# Shaping a nanobody against an RNase regulator B domain

The target is a Sphingobacteriaceae protein containing a regulator of ribonuclease activity B domain. Its binding site spans several β-strands, a neighboring helical surface and adjoining loops, mixing hydrophobic patches with acidic side chains.

Target sequence: MANNSNTFFTTDLYNSEIHLEINEDILDNIYADGIKSEEKLPIEFVFITDNEQKAILFKNSLLLQFPTYSKIAAEKSDDLWDIQGITHPIEMSLNEINNWNQIMWDFGYQYDCQLDGWQVGT

Starting nanobody: QLQLVESGGGLVQAGGSMRLSCAASGSISIYRMGWHRQAPGKQRELVAAIRGGSTSYDDSVKGRFTISRDNTKNTVYLQMNSLKVEDTAVYYCARLPPGNFIGYYWGQGTQVTVSS

The two are predicted to dock like this:
């Protein structure tokens, strides 16, 4: 998926910097805390972008396209804008996390917003 | 693709000082950057972070460690003073998400060993 209009989450970044291999390390830490891979937990996530208009548009698009997600908020943080939210419960398996990551990566790209991290709350 | 490469680690006596460097292959000026460490048998923990002019530190290193950056060199530094044996760990440079989220941009790590 190419989008030449992006100035922040560019096509080069989109194509080269989805680091799915890191999700295994994140999950290993989660499993070390006693969570099992078959458990379904809400994912807390954060996207970043470089201006308010993109952040607000992306927040509104998340609300529309992912109505089961909650606590969607956009907030300025120094030179960037953060867009955070919480998913419905998702299985803590590597396959499901990587699938979710790809979906979020692709969705953020449409709005010039980069998925920057995730975690689970307990 | 952003690459982060740590250097400056090694062996140091307790009470000593050491400076770690993290060279980035691209611009880091707008991002939150930081250092994690992982001691043997422990989980990786955030040690210090910097974003713009704001810095933050884990309580165990406050007053001893200083994070800084040189955006013209795309480099982040960790000055470690008054080192203790419990500071022994692999230190990882990272581009950090906001808050306590786990991000995707990590260096390969540099070993710091503090001997008594």
């Amino acid at each position: 998926m190419a989008n030449n209009s992006n100035t922040f989450f560019t096509t080069d970044l989109y194509n080269s910097e989805i680091h799915l291999e890191i999700n295994e390390d994140i999950l290993d830490n989660i499993y070390a805390d006693g969570i099992k891979s078959e458990e379904k937990l809400p994912i807390e996530f954060v996207f970043i972008t470089d201006n308010e208009q993109k952040a607000i548009l992306f927040k509104n698009s998340l609300l529309l396209q992912f109505p089961t997600y909650s606590k969607i908020a956009a907030e300025k943080s120094d030179d960037l804008w953060d867009i955070q939210g919480i998913t419905h419960p998702i299985e803590m398996s590597l396959n499901e996390i990587n699938n979710w990551n790809q979906i979020m990566w692709d969705f953020g790209y449409q709005y010039d917003c980069q998925l920057d991290g995730w975690q689970v709350g307990t | 693709q952003l690459q982060l490469v740590e250097s400056g680690g090694g062996l140091v006596q307790a009470g000593g000082s050491m400076r770690l460097s993290c060279a980035a292959s691209g611009s880091i000026s707008i991002y939150r950057m930081g250092w994690h460490r992982q001691a043997p048998g422990k989980q990786r923990e955030l040690v210090a972070a910097i974003r713009g002019g704001s810095t933050s530190y884990d309580d165990s290193v406050k007053g001893r460690f200083t994070i800084s950056r040189d955006n013209t060199k795309n480099t982040v530094y960790l000055q470690m003073n008054s080192l203790k044996v419990e500071d022994t760990a692999v230190y990882y440079c990272a581009r950090l998400p906001p808050g306590n989220f786990i991000g995707y941009y990590w260096g390969q790590g540099t070993q710091v060993t503090v001997s008594s």

The structures described here, and every effect on binding, come from computation rather than experiment. Residues are numbered sequentially along each chain, without an antibody numbering scheme. Each step edits the template, meaning the best nanobody so far, and is compared with it.

## CDR3 between helix and strand

Binding-wise, the Arg95His + Ile102Val variant is predicted to be impaired. In the template's CDR3, Arg95 forms a salt bridge with target Asp116 and a hydrogen bond to Gln114. Binder Ile102 rests on target Ile26 and pairs its backbone with that of Trp118. Histidine, shorter and mostly neutral, probably cannot keep the salt bridge, but the variant has no reliable modelled position to confirm this. Neither edit is kept.

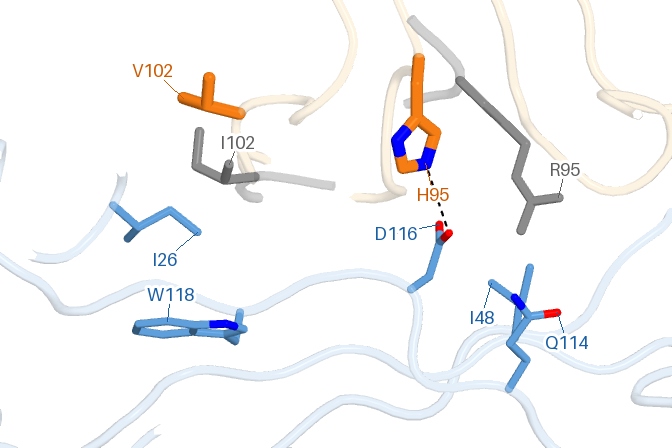
Arg95His + Ile102Val, with old side chains gray, new ones orange, and target residues, including Ile26, Gln114 and Asp116, blue. Throughout, dashed lines are the polar contacts of just the one model drawn; the description keeps to bonds found in a majority of the models.

As a result of Asn100Thr + Tyr104Gln, predicted affinity decreases sharply. Binder Asn100 only grazes target Gln119, whereas Tyr104 lies against target His19, Ile22, Asp116 and Trp118 and hydrogen-bonds to target Asn23, Asn101 and Trp118. The new contacts are uncertain, but losing that well-embedded ring is the likelier cost. The template stays.

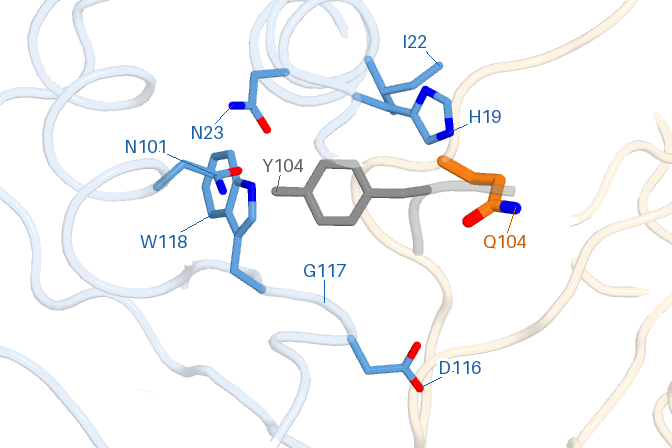
Tyr104Gln, overlaid on the template's pose near target His19, Ile22 and Trp118.

Leu96Phe + Tyr104Arg is predicted to render the nanobody far less potent at binding the target. Binder Leu96 makes only slight contact with target Asp116, and the variant cannot be placed with confidence. Arginine might seem suited to an acidic target, but at position 104 it puts a flexible, charged chain where a ring meets target Ile22 and Trp118. Both edits are dropped.

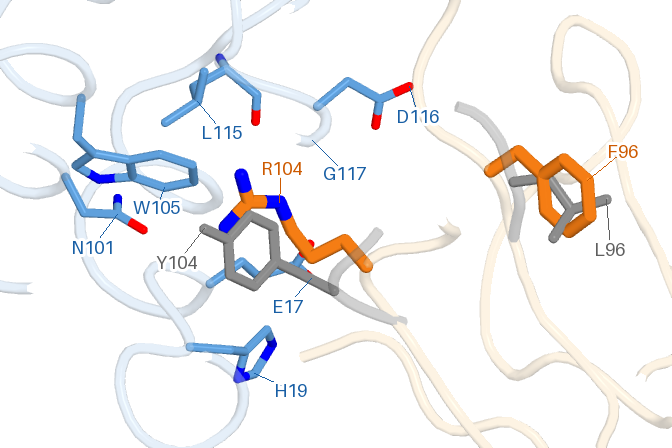
Leu96Phe + Tyr104Arg, overlaid on the template's pose near target Glu17, His19 and Asp116.

## CDR1 and the middle of CDR3

In modelled binding, the Tyr31Val + Gly52Arg variant is severely impaired. Tyr31 in CDR1 covers target Ile48 and Leu80, while Gly52 in CDR2 brushes target Asp78. Valine may fall short of that hydrophobic patch, or arginine may crowd the loop. With no dependable structure, the two possibilities remain open, and the template is unchanged.

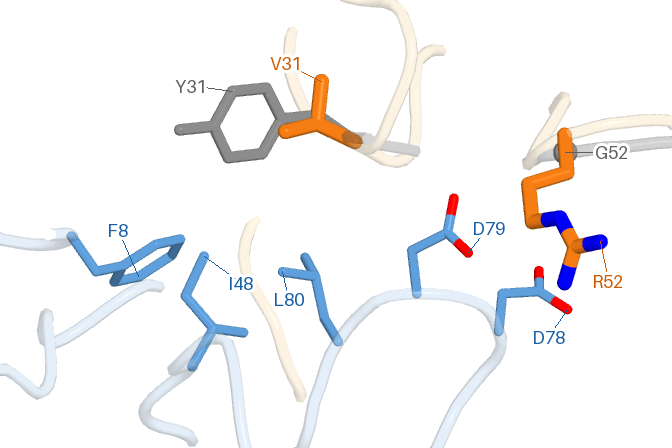
Tyr31Val + Gly52Arg, overlaid on the template's pose near target Ile48, Asp78 and Leu80.

As a result of Ile102Trp + Tyr104Phe, computed affinity increases. Binder Trp102 preserves the contact with target Ile26 and the backbone bond to Trp118, and also reaches Asn29. Binder Phe104 gives up the tyrosine's hydrogen bonds but stays against target His19, Ile22, Asp116 and Trp118, adding Leu115 and Gly117. Elsewhere, binder Ile30 leaves target Leu80. The ring at position 104 appears to matter more than its hydroxyl, although this step isolates neither edit. Both enter the template.

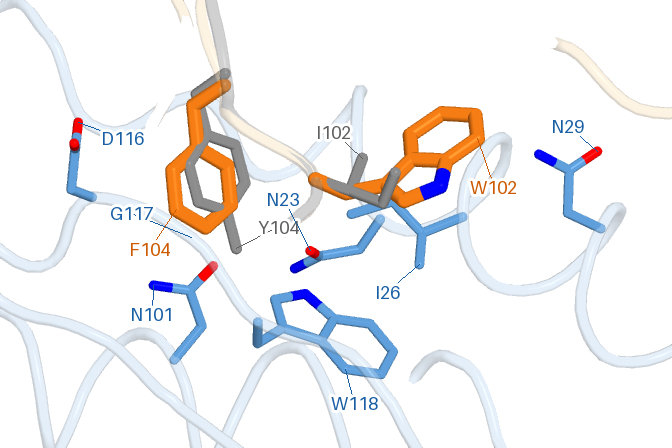
Ile102Trp + Tyr104Phe beside target Ile26, Asn29, Gly117 and Trp118.

Asn100Gly + Trp102Pro is expected to make the nanobody far more potent at binding. Gly100 has no stable target contact, where asparagine skimmed target Gln119. Pro102 now leans on that glutamine, giving up the tryptophan's contacts with target Ile26 and Asn29 and its backbone bond to Trp118.

The whole nanobody also shifts. Its Ile30 meets target Phe8 and Leu13, and its Tyr31 leaves target Leu80 and gains a hydrogen bond to Gln114. Binder Leu2 and Arg95 lose their hydrogen bonds to target Glu17 and Gln114, respectively. Glycine permits unusual backbone angles and proline restricts them, so together they may reshape CDR3 for a better overall fit. Both edits are carried forward.

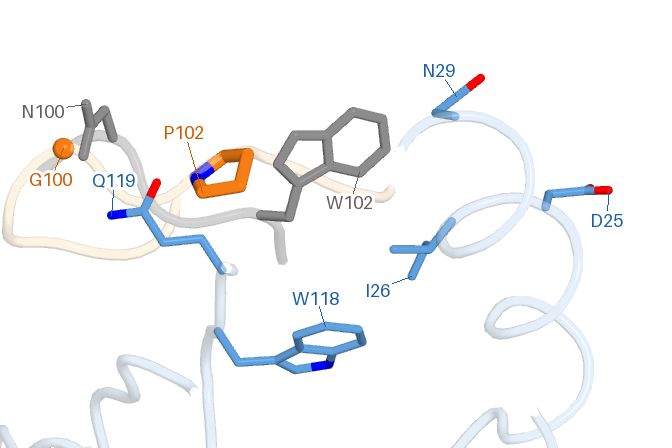
Asn100Gly + Trp102Pro beside target Ile26, Asn29, Trp118 and Gln119.

Binding-wise, the Tyr31Asn + Pro97His variant is predicted to be greatly impaired. The template's Tyr31 touches target Ile48 and bonds to Gln114, while its Pro97 sits against target Asp116 and Gly117. No clear arrangement emerges for the variant. Asparagine may lack the necessary reach, and histidine may disturb a close fit against the strand. Neither is adopted.

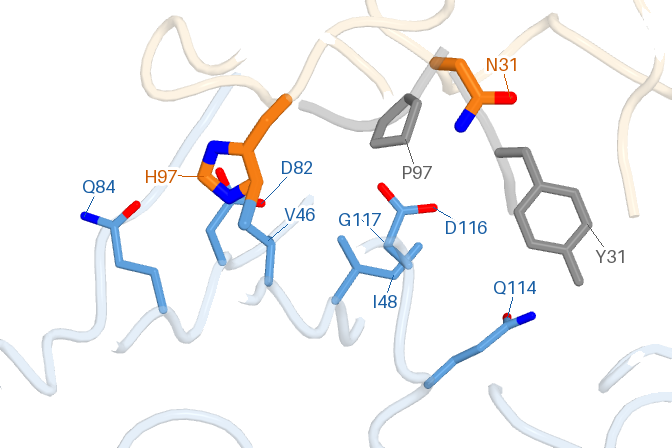
Tyr31Asn + Pro97His beside target Ile48, Gln114, Asp116 and Gly117.

## CDR2 and the aromatic residues of CDR3

With Arg51His + Ser54Thr, modelled affinity falls steeply. In the template, Arg51 forms a salt bridge with target Asp82, hydrogen-bonds to the backbone of Ser77, and lies along Asp78 and Leu80. Binder Ser54 also touches target Asp78. Histidine probably has neither the length nor the charge to replace arginine here, though the variant's placement is unresolved. The template stands.

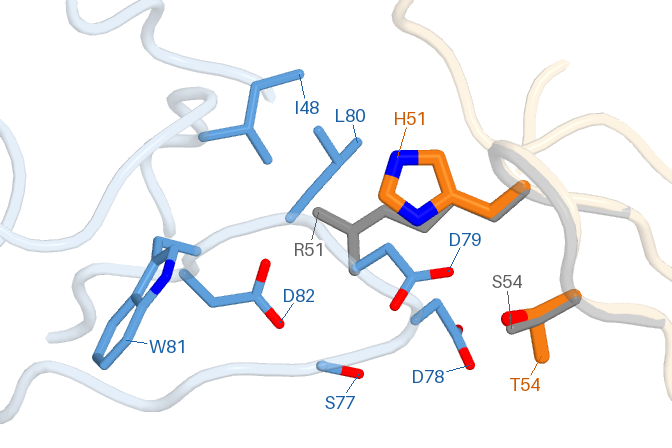
Arg51His + Ser54Thr, overlaid on the template's pose near target Ser77, Asp78 and Asp82.

Gly99Lys + Phe101Tyr renders the nanobody much less potent in predicted binding. Binder Gly99 lightly touches target Gln84, and Phe101 nestles among target Glu44, Phe45, Val46, Gln84, Gly117, Trp118 and Gln119. The model offers no trustworthy new contacts. A hydroxyl could be costly to bury in this pocket, and lysine could strain the loop. Both are discarded.

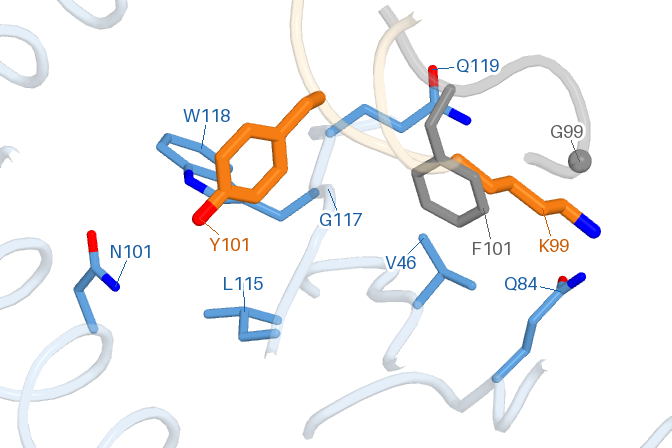
Gly99Lys + Phe101Tyr, overlaid on the template's pose near target Val46, Gln84 and Trp118.

In computed binding, the Arg51His + Phe101Trp variant is strongly impaired and is set aside. It removes the arginine that pairs with target Asp82 and enlarges the ring over target Val46, leaving no well-defined complex. Tryptophan may be too bulky, but Arg51His appeared in an earlier unfavorable pair and could explain the loss alone.

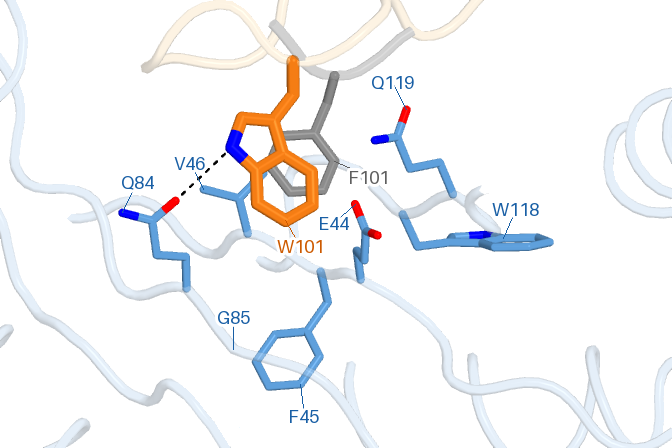
Phe101Trp beside target Glu44, Phe45, Val46 and Gln84.

As a result of Arg51Val + Phe104Ile, predicted affinity decreases greatly. Valine cannot reproduce the salt bridge to target Asp82. Isoleucine remains hydrophobic but lacks the flat face of binder Phe104, which in this template meets target Ile22, Ile26 and Trp118. The variant's geometry is uncertain and either change could be responsible. Neither is retained.

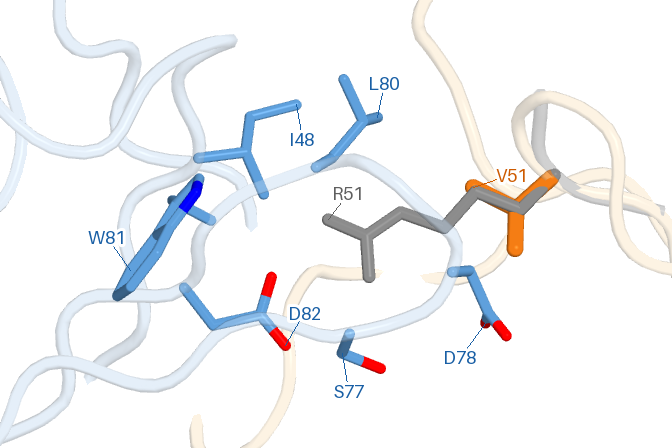
Arg51Val, overlaid on the template's pose near target Ser77, Leu80 and Asp82.

## The strands and their rim

Arg95Tyr + Pro98Leu is predicted to leave the nanobody far less potent at binding. Tyrosine removes the charge that pairs with target Asp116. Leucine replaces a compact proline seated on target Val46, Ile48 and Asp82, and may loosen the loop. These are inferences from the template, which stays, since the variant has no convincing placement.

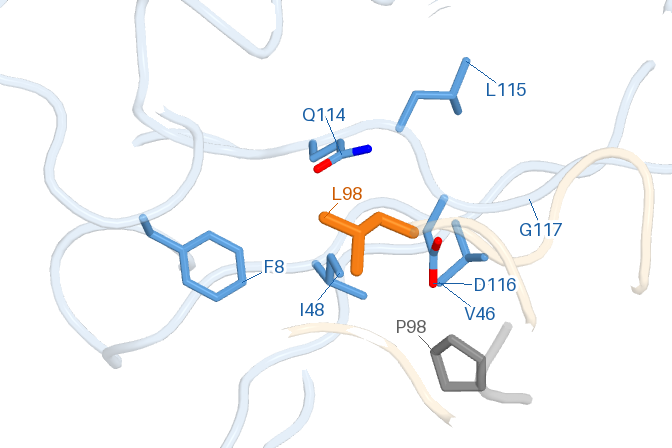
Pro98Leu, overlaid on the template's pose near target Val46, Ile48 and Asp116.

Binding-wise, the Ile30Met + Ser54Tyr variant is modelled as severely impaired. Binder Ile30 contacts target Phe8 and Leu13, and Ser54 lies against target Asp78. Flexible methionine may pack less snugly, or tyrosine may need too much room, but the known contacts do not settle the cause. The edits are dropped.

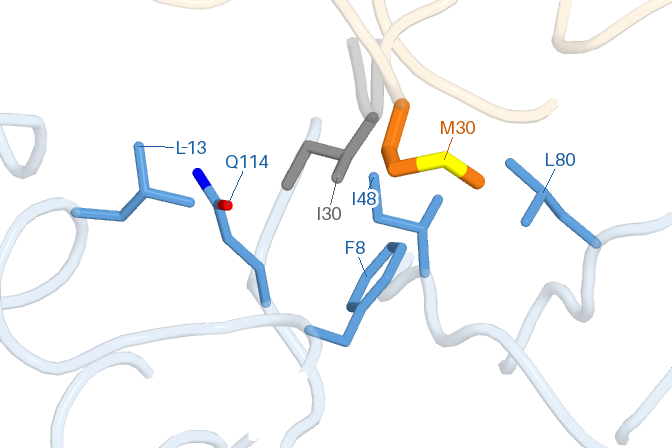
Ile30Met, overlaid on the template's pose near target Phe8 and Leu13.

With Arg95Gln + Phe104Leu, expected affinity drops sharply. Glutamine cannot form the salt bridge to target Asp116, and leucine offers no ring to target Ile22, Ile26 and Trp118. Although the new contacts are undetermined, the result agrees with earlier steps that removed this charge or this ring. The template is unchanged.

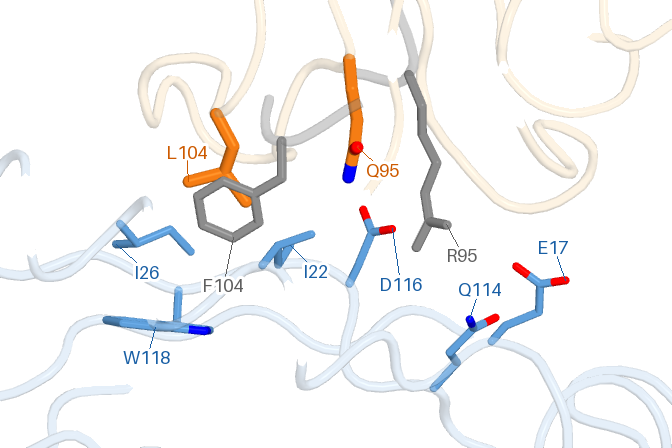
Arg95Gln + Phe104Leu beside target Ile22, Ile26, Asp116 and Trp118.

Tyr31Trp + Phe101Tyr renders the nanobody far less potent in computed binding. Tryptophan replaces the tyrosine that bonds to target Gln114, and position 101 again gains a hydroxyl near target Val46 and Trp118. The model finds no secure fit, suggesting that aromatic character alone is insufficient at one or both positions. Neither edit is kept.

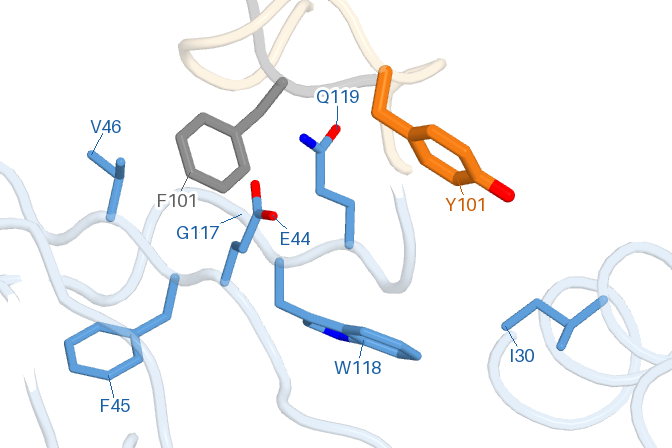
Phe101Tyr beside target Glu44, Phe45, Val46 and Trp118.

In predicted binding, the Gly53His + Ser54Lys variant is greatly impaired. Binder Gly53 just reaches target Asp79, next to the contact between binder Ser54 and target Asp78. Lysine looks complementary to these acids, but larger side chains may distort the CDR2 turn. No reliable structure is available to test that idea, and the template stays.

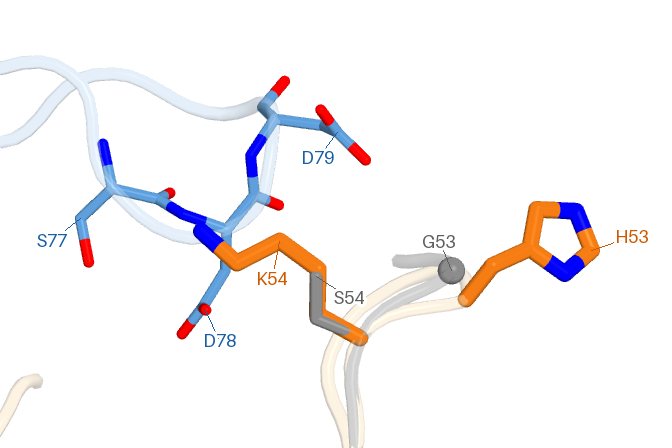
Gly53His + Ser54Lys, overlaid on the template's pose near target Ser77, Asp78 and Asp79.

## The whole interface

The best design carries Asn100Gly + Ile102Pro + Tyr104Phe and is predicted to bind far better than the starting nanobody.

Final sequence: QLQLVESGGGLVQAGGSMRLSCAASGSISIYRMGWHRQAPGKQRELVAAIRGGSTSYDDSVKGRFTISRDNTKNTVYLQMNSLKVEDTAVYYCARLPPGGFPGFYWGQGTQVTVSS

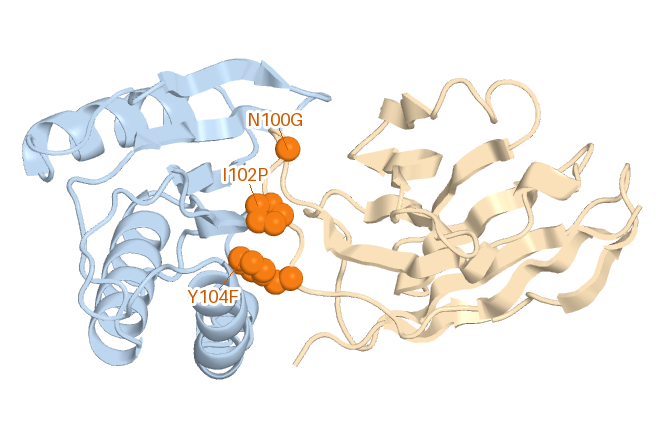
The final complex, with the target pale blue, the nanobody pale orange, and side chains that differ from the start as orange spheres.

The predictions favor a hydrophobic CDR3 core. Binder Phe101 fills the pocket around target Val46 and Trp118, Phe104 lies against target Ile22 and Ile26, and Pro97 and Pro98 fit closely on the strands. Gly100 and Pro102 are favored together, apparently for the loop shape they allow.

Around that core, the models favor long, positive side chains at binder Arg51 and Arg95, paired with target Asp82 and Asp116. In CDR1, Ile30 supplies hydrophobic packing, and Tyr31 adds both packing and a hydrogen bond.

Because every edit came in a pair, preferences at single positions remain tentative. The predictions argue against removing either arginine, losing the ring at 104, enlarging Phe101, replacing Tyr31, Pro97 or Pro98, or adding bulk to the CDR2 turn. Despite the acidic site, no variant that introduces an arginine or lysine is predicted to bind better.